# SEL1-like repeat protein: nanobody interface notes

The nanobody covers a mostly helical face of the SEL1-like repeat protein from *Bradyrhizobium*. One edge of this face is formed by F40, S44, A47, R48, K55 and L58. The middle runs from S62 to Q68 and includes a short loop at M65 and S66, and the far edge runs from I70 to Q78. The surface is mixed: greasy patches at F40, L58, P67 and I70, positive charge at R48 and K55, negative charge at E75, and exposed backbone around S62 to M65.

Target sequence: MPAIRLFRPLAETGNAKAQHLVGVMYRKGQGVARNSARAFMWLSLAARRGDARAKAELQQVSQAMSPQEISQAGEMVQTCEASNYRACEY

Starting nanobody: EVQLVESGGGLVQPGGSLRLSCAASDYISSFLLVGWYRQAPGKGREFVAAITSGGRTGYADSVKGRFTISRDNSKNTVYLQMNSLRAEDTAVYYCAAISSPGPRFEYWGQGTQVTVSS

Co-folded model of the target and the binder:
Amino acid sequence: MPAIRLFRPLAETGNAKAQHLVGVMYRKGQGVARNSARAFMWLSLAARRGDARAKAELQQVSQAMSPQEISQAGEMVQTCEASNYRACEY
Amino acid sequence: EVQLVESGGGLVQPGGSLRLSCAASDYISSFLLVGWYRQAPGKGREFVAAITSGGRTGYADSVKGRFTISRDNSKNTVYLQMNSLRAEDTAVYYCAAISSPGPRFEYWGQGTQVTVSS
């Protein structure tokens, strides 16, 4: 809970390291309820901004997700990026 | 650049079958998801079926038991076998892929028309 409240605002500025950390928190349920779609979204954003560890973790997360979850998470990525990280997590 | 090309659409009677193909210009196994979406006139695009890089498949409730998605990595192609077709399956069917990281996150084909006439 405290850690994610610190890092989410940084992730929303486009900071790849923060995006990676927030993605991991959703994957593992650290301070938030586990949420694979949100983990996928934040890890995808970090990977596209060059975070190599996020790329590897994205593969792991996607293997545990259903196709419907991946499709939904992909829409979340597009919405988040199109809004310049202002409309994430919907 | 990744290109997806659909084929196999057409006109069919209710109860009939069609097999759609989606050929990719890049390794199909490198995508996180490859799937099929459809859009009927005046409606939004809806999920139909998809397969993950690990081989897990998923289907919309409206097509479960009638449609089967499969992948042939050696041919870089994803297939949608559509059986027991109904008038409500009439739509343009799009192949789509999710890749990350890449120059784009999503890739879409041009679509292939499926028409089920009663």

Both chains are numbered sequentially from their first residue shown. All structures here are computed, and so is every gain, loss or null result; none of it has been measured.

In the starting model, binder L33 (CDR1) packs on target P67, I70 and S71, while L32 covers F40 and L58. In CDR2, T52 packs on P67 and I70, and R56 bonds to the backbone of A64 and M65. In CDR3, F105 packs on F40, R48, G74 and V77, P101 on A47 and K55, and E106 hydrogen-bonds to Q78. Each design below carries its edits on the parent, meaning the best-ranked design so far.

1. The first design carries T52N + G54A, both in CDR2, and ranks higher than the starting nanobody. T52 packs on target P67 and I70; N52 instead hydrogen-bonds through its side chain to the backbone of S62, Q63 and M65. G54 has no steady contact, whereas A54 packs on Q63. The polar asparagine probably suits this exposed backbone, though the two edits are not separated. Both carry forward into the new parent.

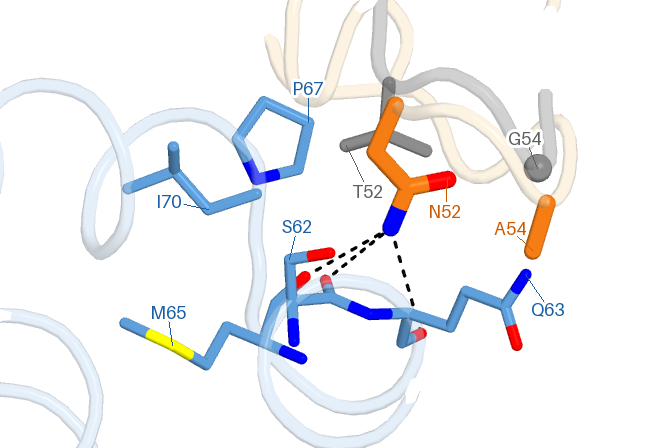
T52N and G54A, old side chains in gray and new ones in orange, with target residues S62, Q63, M65, P67 and I70 in blue. These views use one predicted model apiece and draw its polar contacts as dashes; the text follows the consensus of the predictions, so the two can differ.

2. The next design combines F31I (CDR1) + T57V (CDR2), and is predicted to bind more weakly than the parent. Neither form of residue 31 makes a steady contact, and residue 57 only grazes target P67 before and after. Nearby, R56 swaps its bond to the A64 backbone for one to Q63 and no longer packs on M65 or S66. That loosening may contribute, but the edited residues' own contacts do not explain the result. The parent stays.

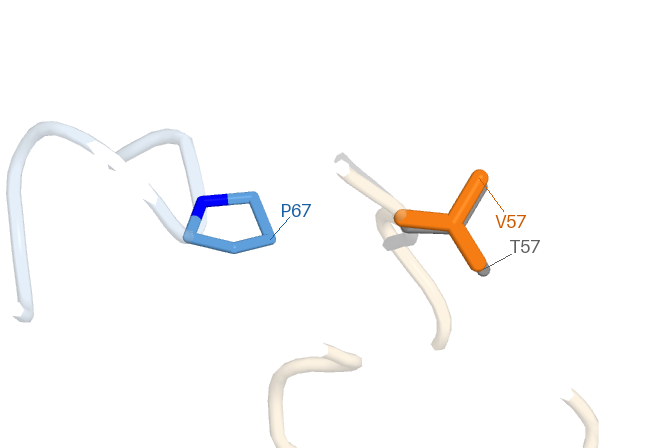
T57V beside target residue P67.

3. With R56L (CDR2) + F105Q (CDR3), the predicted effect is negative. R56 bonds to the A64 backbone and packs on M65, S66 and P67; L56 keeps only the packing on S66 and P67. F105 packs on F40, G74 and V77, while Q105 turns to R48 and the S44 backbone. Losing a polar side chain at one site and a greasy one at the other plausibly costs binding, in unknown shares. Neither edit is kept.

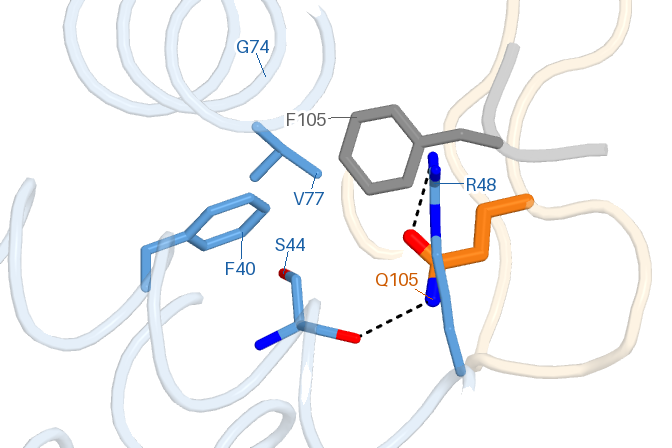
F105Q with target residues F40, S44, R48, G74 and V77.

4. A50L (CDR2) + S100T (CDR3) is predicted to weaken binding by a large margin. In the parent, A50 lightly touches target P67, and S100 lightly touches S44, A47, R48 and L58. The model of the edited complex is too uncertain to read contacts from, so the cause stays open; the bulkier leucine at 50 may be hard to fit. The parent is unchanged.

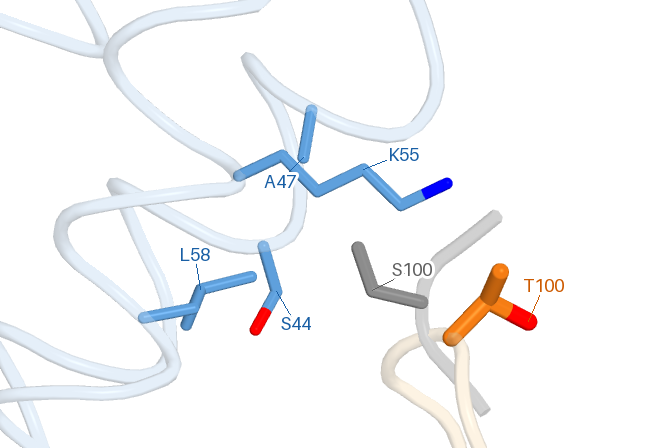
S100T with target residues S44, A47, K55 and L58.

5. S100F + E106R, both in CDR3, is predicted to improve binding. S100 makes only light contacts, whereas F100 packs on target L58. E106 gives up its hydrogen bond to Q78, and R106 rests lightly against S71, G74, E75 and Q78. A greasy ring against L58 and a positive charge near E75 both make chemical sense, but the edits arrive together. Both join the parent, beside N52 and A54.

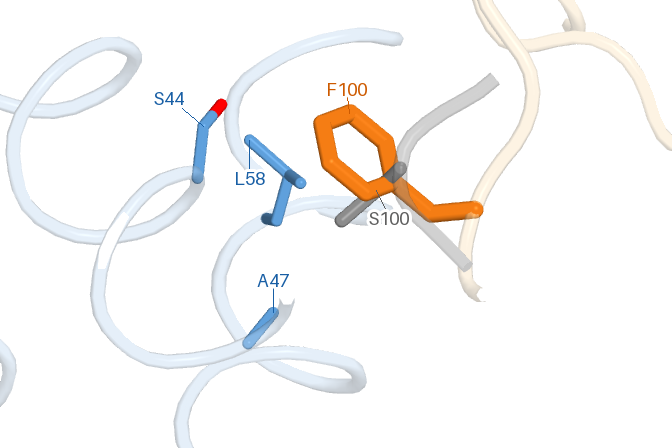
S100F with target residues S44, A47 and L58.

6. L32M (CDR1) + I98W (CDR3) ranks far lower than the parent. L32 packs on target F40, L58, Q59 and S62; M32 keeps only F40 and L58. I98 brushes F40, I70 and G74, while W98 packs on S71, G74 and E75. Meanwhile F47 loses P67 and S71, and N52 loses its bond to the Q63 backbone. The large tryptophan may disturb its neighbors, though the pair is not separated. Both edits are dropped.

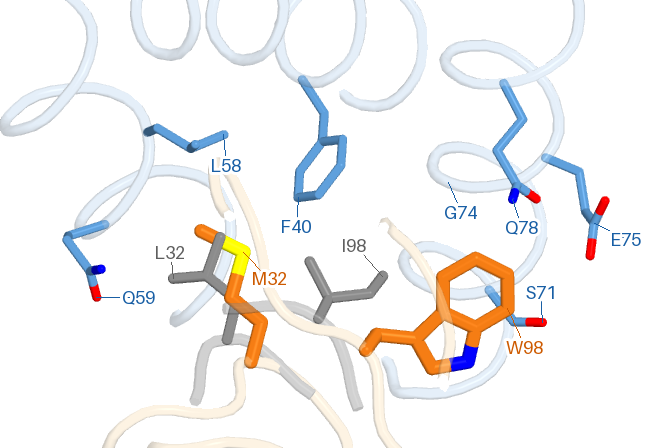
L32M and I98W with target residues F40, L58, Q59, S71, G74, E75 and Q78.

7. For N52H (CDR2) + R106Q (CDR3), the predicted effect is strongly negative. N52 holds the backbone of target S62, Q63 and M65, but H52 only touches S62 and I70. Q106 gains a hydrogen bond to Q78 and packs on it, where R106 made light contacts. That gain does not make up for the rest, and losing the asparagine's backbone bonds is a likely part of the cost. The parent keeps N52 and R106.

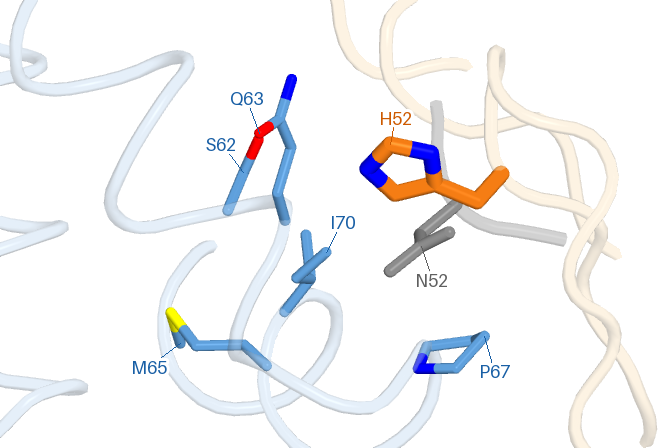
N52H with target residues S62, Q63, M65, P67 and I70.

8. T57V (CDR2) + R104N (CDR3) ranks level with the parent. Residue 57 grazes target P67 as either threonine or valine, and residue 104 lightly touches R48 as either arginine or asparagine. The unchanged contacts fit the unchanged ranking. Neither edit is carried forward.

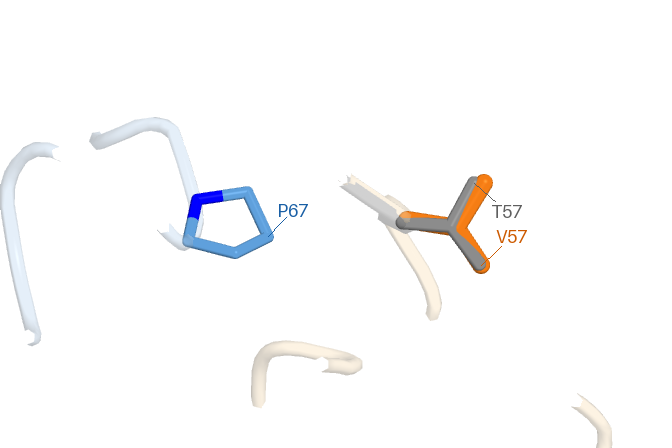
T57V, in the design that also carries R104N, beside target residue P67.

9. L33G (CDR1) + A54L (CDR2) is predicted to bind far more weakly. L33 packs on target P67, I70 and S71, and A54 on Q63. The edited complex has no trustworthy placement, so its new contacts cannot be read. Glycine has no side chain to fill the greasy spot at P67 and I70, which may account for much of the loss. The parent stays.

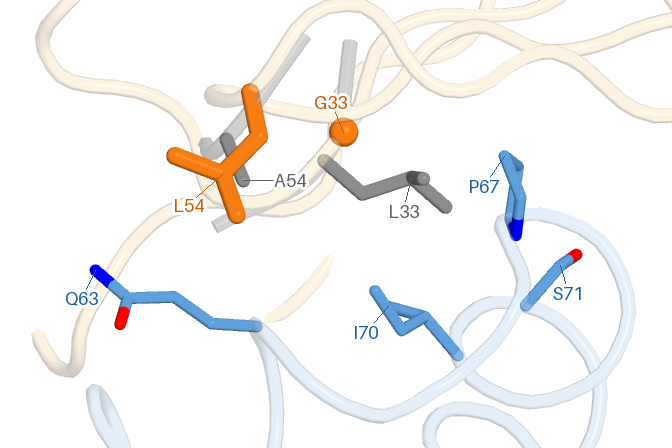
L33G and A54L with target residues Q63, P67, I70 and S71.

10. T57V (CDR2) + P101E (CDR3) ranks higher than the parent. V57 still only grazes target P67. P101 packs on K55, while E101 makes no steady contact; around it, the backbones of F100 and G102 gain hydrogen bonds to R48, and I98 packs on I70. A negative charge near K55 and R48 may help even without a fixed partner. Both edits join the parent.

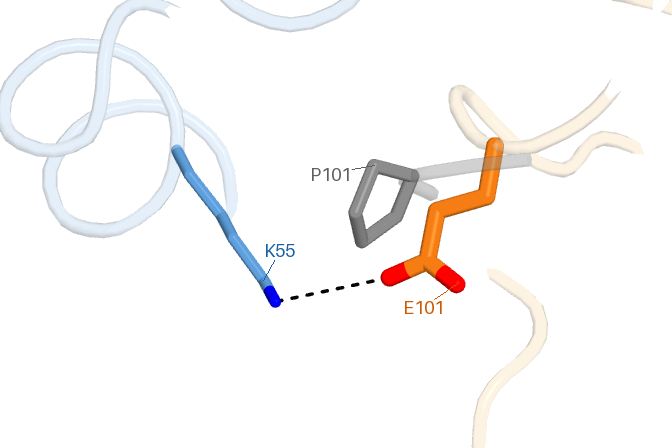
P101E with target residue K55.

11. L33Y (CDR1) + S53G (CDR2) is predicted to impair binding severely. Y33 still packs on target P67 and I70 but loses S71. S53 lightly touches S62 and Q63, and G53 touches nothing steadily. R56 leaves P67, and the Y59 backbone loses its bond to Q68. The larger, more polar tyrosine seems a poor replacement for leucine, although S53G may share the blame. The parent is retained.

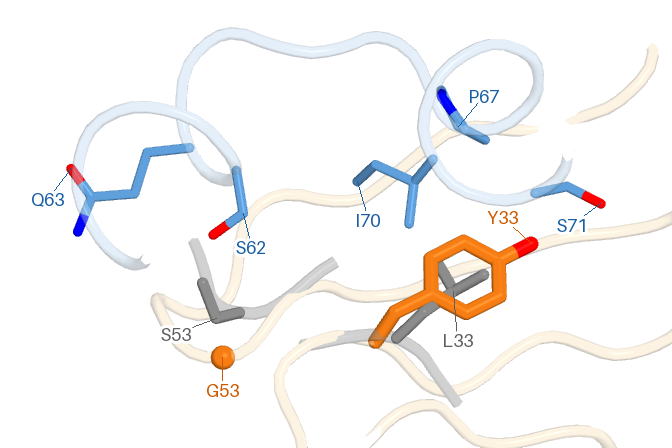
L33Y and S53G with target residues S62, Q63, P67, I70 and S71.

12. L33E (CDR1) + F105M (CDR3) ranks far lower. E33 packs on target P67 and I70 and hydrogen-bonds to S71, yet F47 loses both P67 and S71. M105 keeps F40, S44, R48 and V77, missing only G74. A charged side chain in a greasy spot is a plausible main cost, but the pair is not separated. Neither edit is kept.

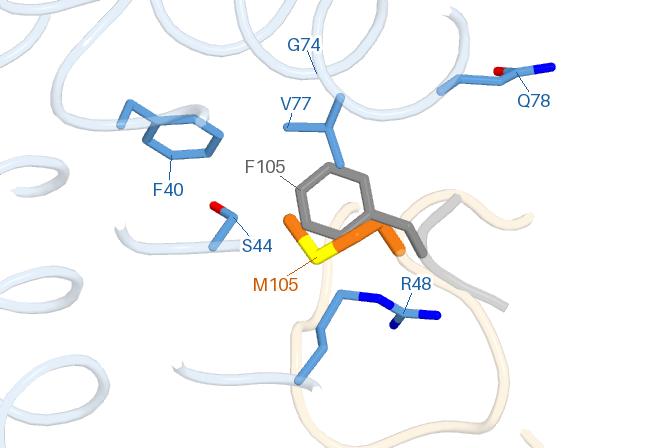
F105M with target residues F40, S44, R48, G74, V77 and Q78.

13. With A54Y (CDR2) + R106Y (CDR3), the design is predicted to bind more weakly. Y54 still packs on target Q63 and adds a bond to the Q59 backbone, but N52 loses its bonds to the backbone of S62 and Q63. R106 bonds to S71 and forms a salt bridge with E75; Y106 keeps the S71 bonds and packs on E75 without the charge pairing. Those losses may outweigh the new contacts. The parent stays.

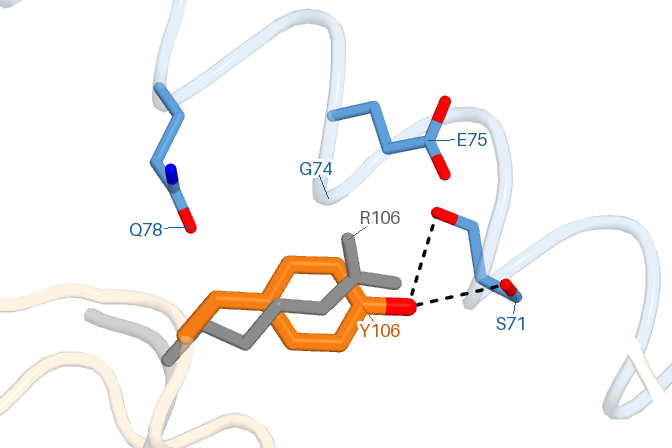
R106Y with target residues S71, G74, E75 and Q78.

14. R56K (CDR2) + F105W (CDR3) is predicted to weaken binding greatly. K56 keeps the bond to the target A64 backbone but not the packing on S66 and P67. W105 holds F40, G74 and V77 and adds Q78, but leaves S44 and R48, and the backbones of F100 and G102 lose their bonds to R48. The bulkier tryptophan may displace the loop. Both edits are set aside.

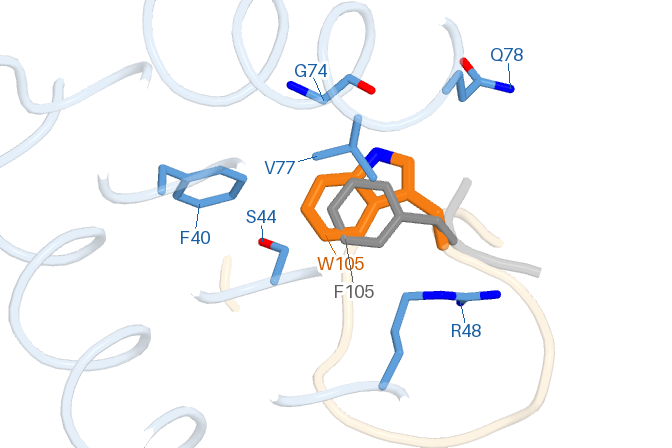
F105W with target residues F40, S44, R48, G74, V77 and Q78.

15. For L33F (CDR1) + G58Y (CDR2), the predicted effect is strongly negative. F33 packs on target S66, P67 and I70, and Y58 gains a bond to the M65 backbone and packing on S66 and P67. However, the whole binder shifts: Y37 loses its bond to S71, F47 leaves Q68, and L32 leaves L58. The added bulk probably forces that shift, from one edit or both. The parent is unchanged.

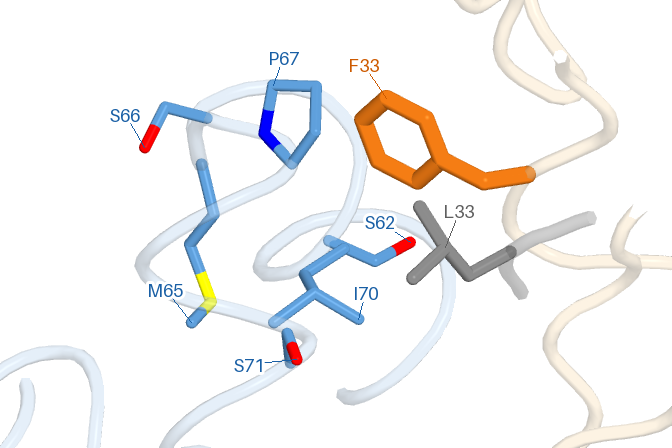
L33F with target residues S62, M65, S66, P67, I70 and S71.

16. R104N + F105V, both in CDR3, ranks lower than the parent. The backbone of residue 104 bonds to target R48 either way. F105 packs on F40, S44, R48, G74 and V77, whereas V105 reaches only R48 and V77. The smaller valine likely leaves part of this greasy patch uncovered. Neither edit is kept.

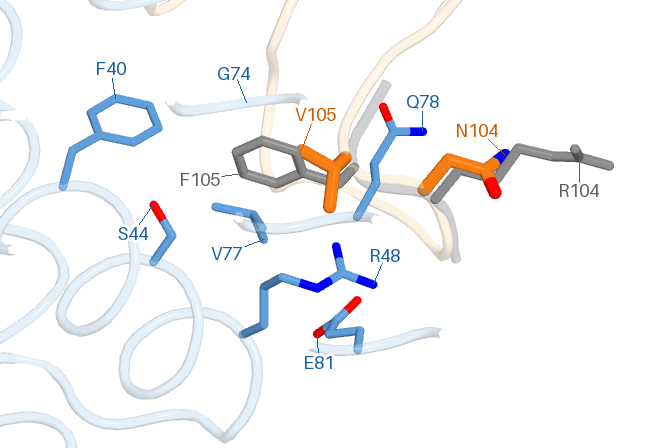
R104N and F105V with target residues F40, S44, R48, G74, V77, Q78 and E81.

The best-ranked design is therefore the parent from paragraph 10, with T52N, G54A, T57V, S100F, P101E and E106R. It is predicted to bind far more tightly than the starting nanobody, and its modelled interface is confident.

Final nanobody: EVQLVESGGGLVQPGGSLRLSCAASDYISSFLLVGWYRQAPGKGREFVAAINSAGRVGYADSVKGRFTISRDNSKNTVYLQMNSLRAEDTAVYYCAAISFEGPRFRYWGQGTQVTVSS

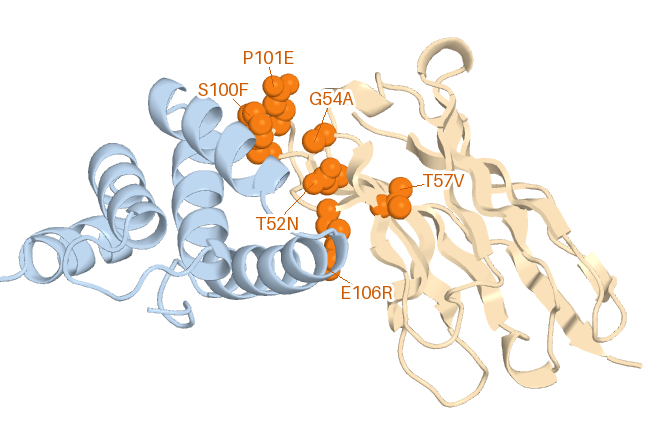
The whole final complex, target in pale blue and binder in pale orange, with side chains that differ from the start as orange spheres.

**What this target wants from a binder**

The predictions favor a greasy core with polar contacts around it. Position 33 wants leucine against P67, I70 and S71: glycine, tyrosine, glutamate and phenylalanine all rank far lower, though each comes with a second edit. Position 105 wants phenylalanine across F40, R48, G74 and V77; glutamine, methionine, tryptophan and valine all fall short, again in pairs. Phenylalanine at 100 fits the patch around L58.

Around that core, N52 suits the exposed backbone from S62 to M65, and R56 appears to serve best by both bonding to the A64 backbone and packing nearby. A positive side chain at 106 suits E75, and a negative one at 101 may suit the surroundings of K55 and R48. Position 57 matters little by its contacts, since T57V appears in lower, level and higher-ranked designs.

The predictions advise against bulk at 50, 54 and 98, and against trading away N52's backbone bonds, but most of these warnings rest on paired edits and remain tentative.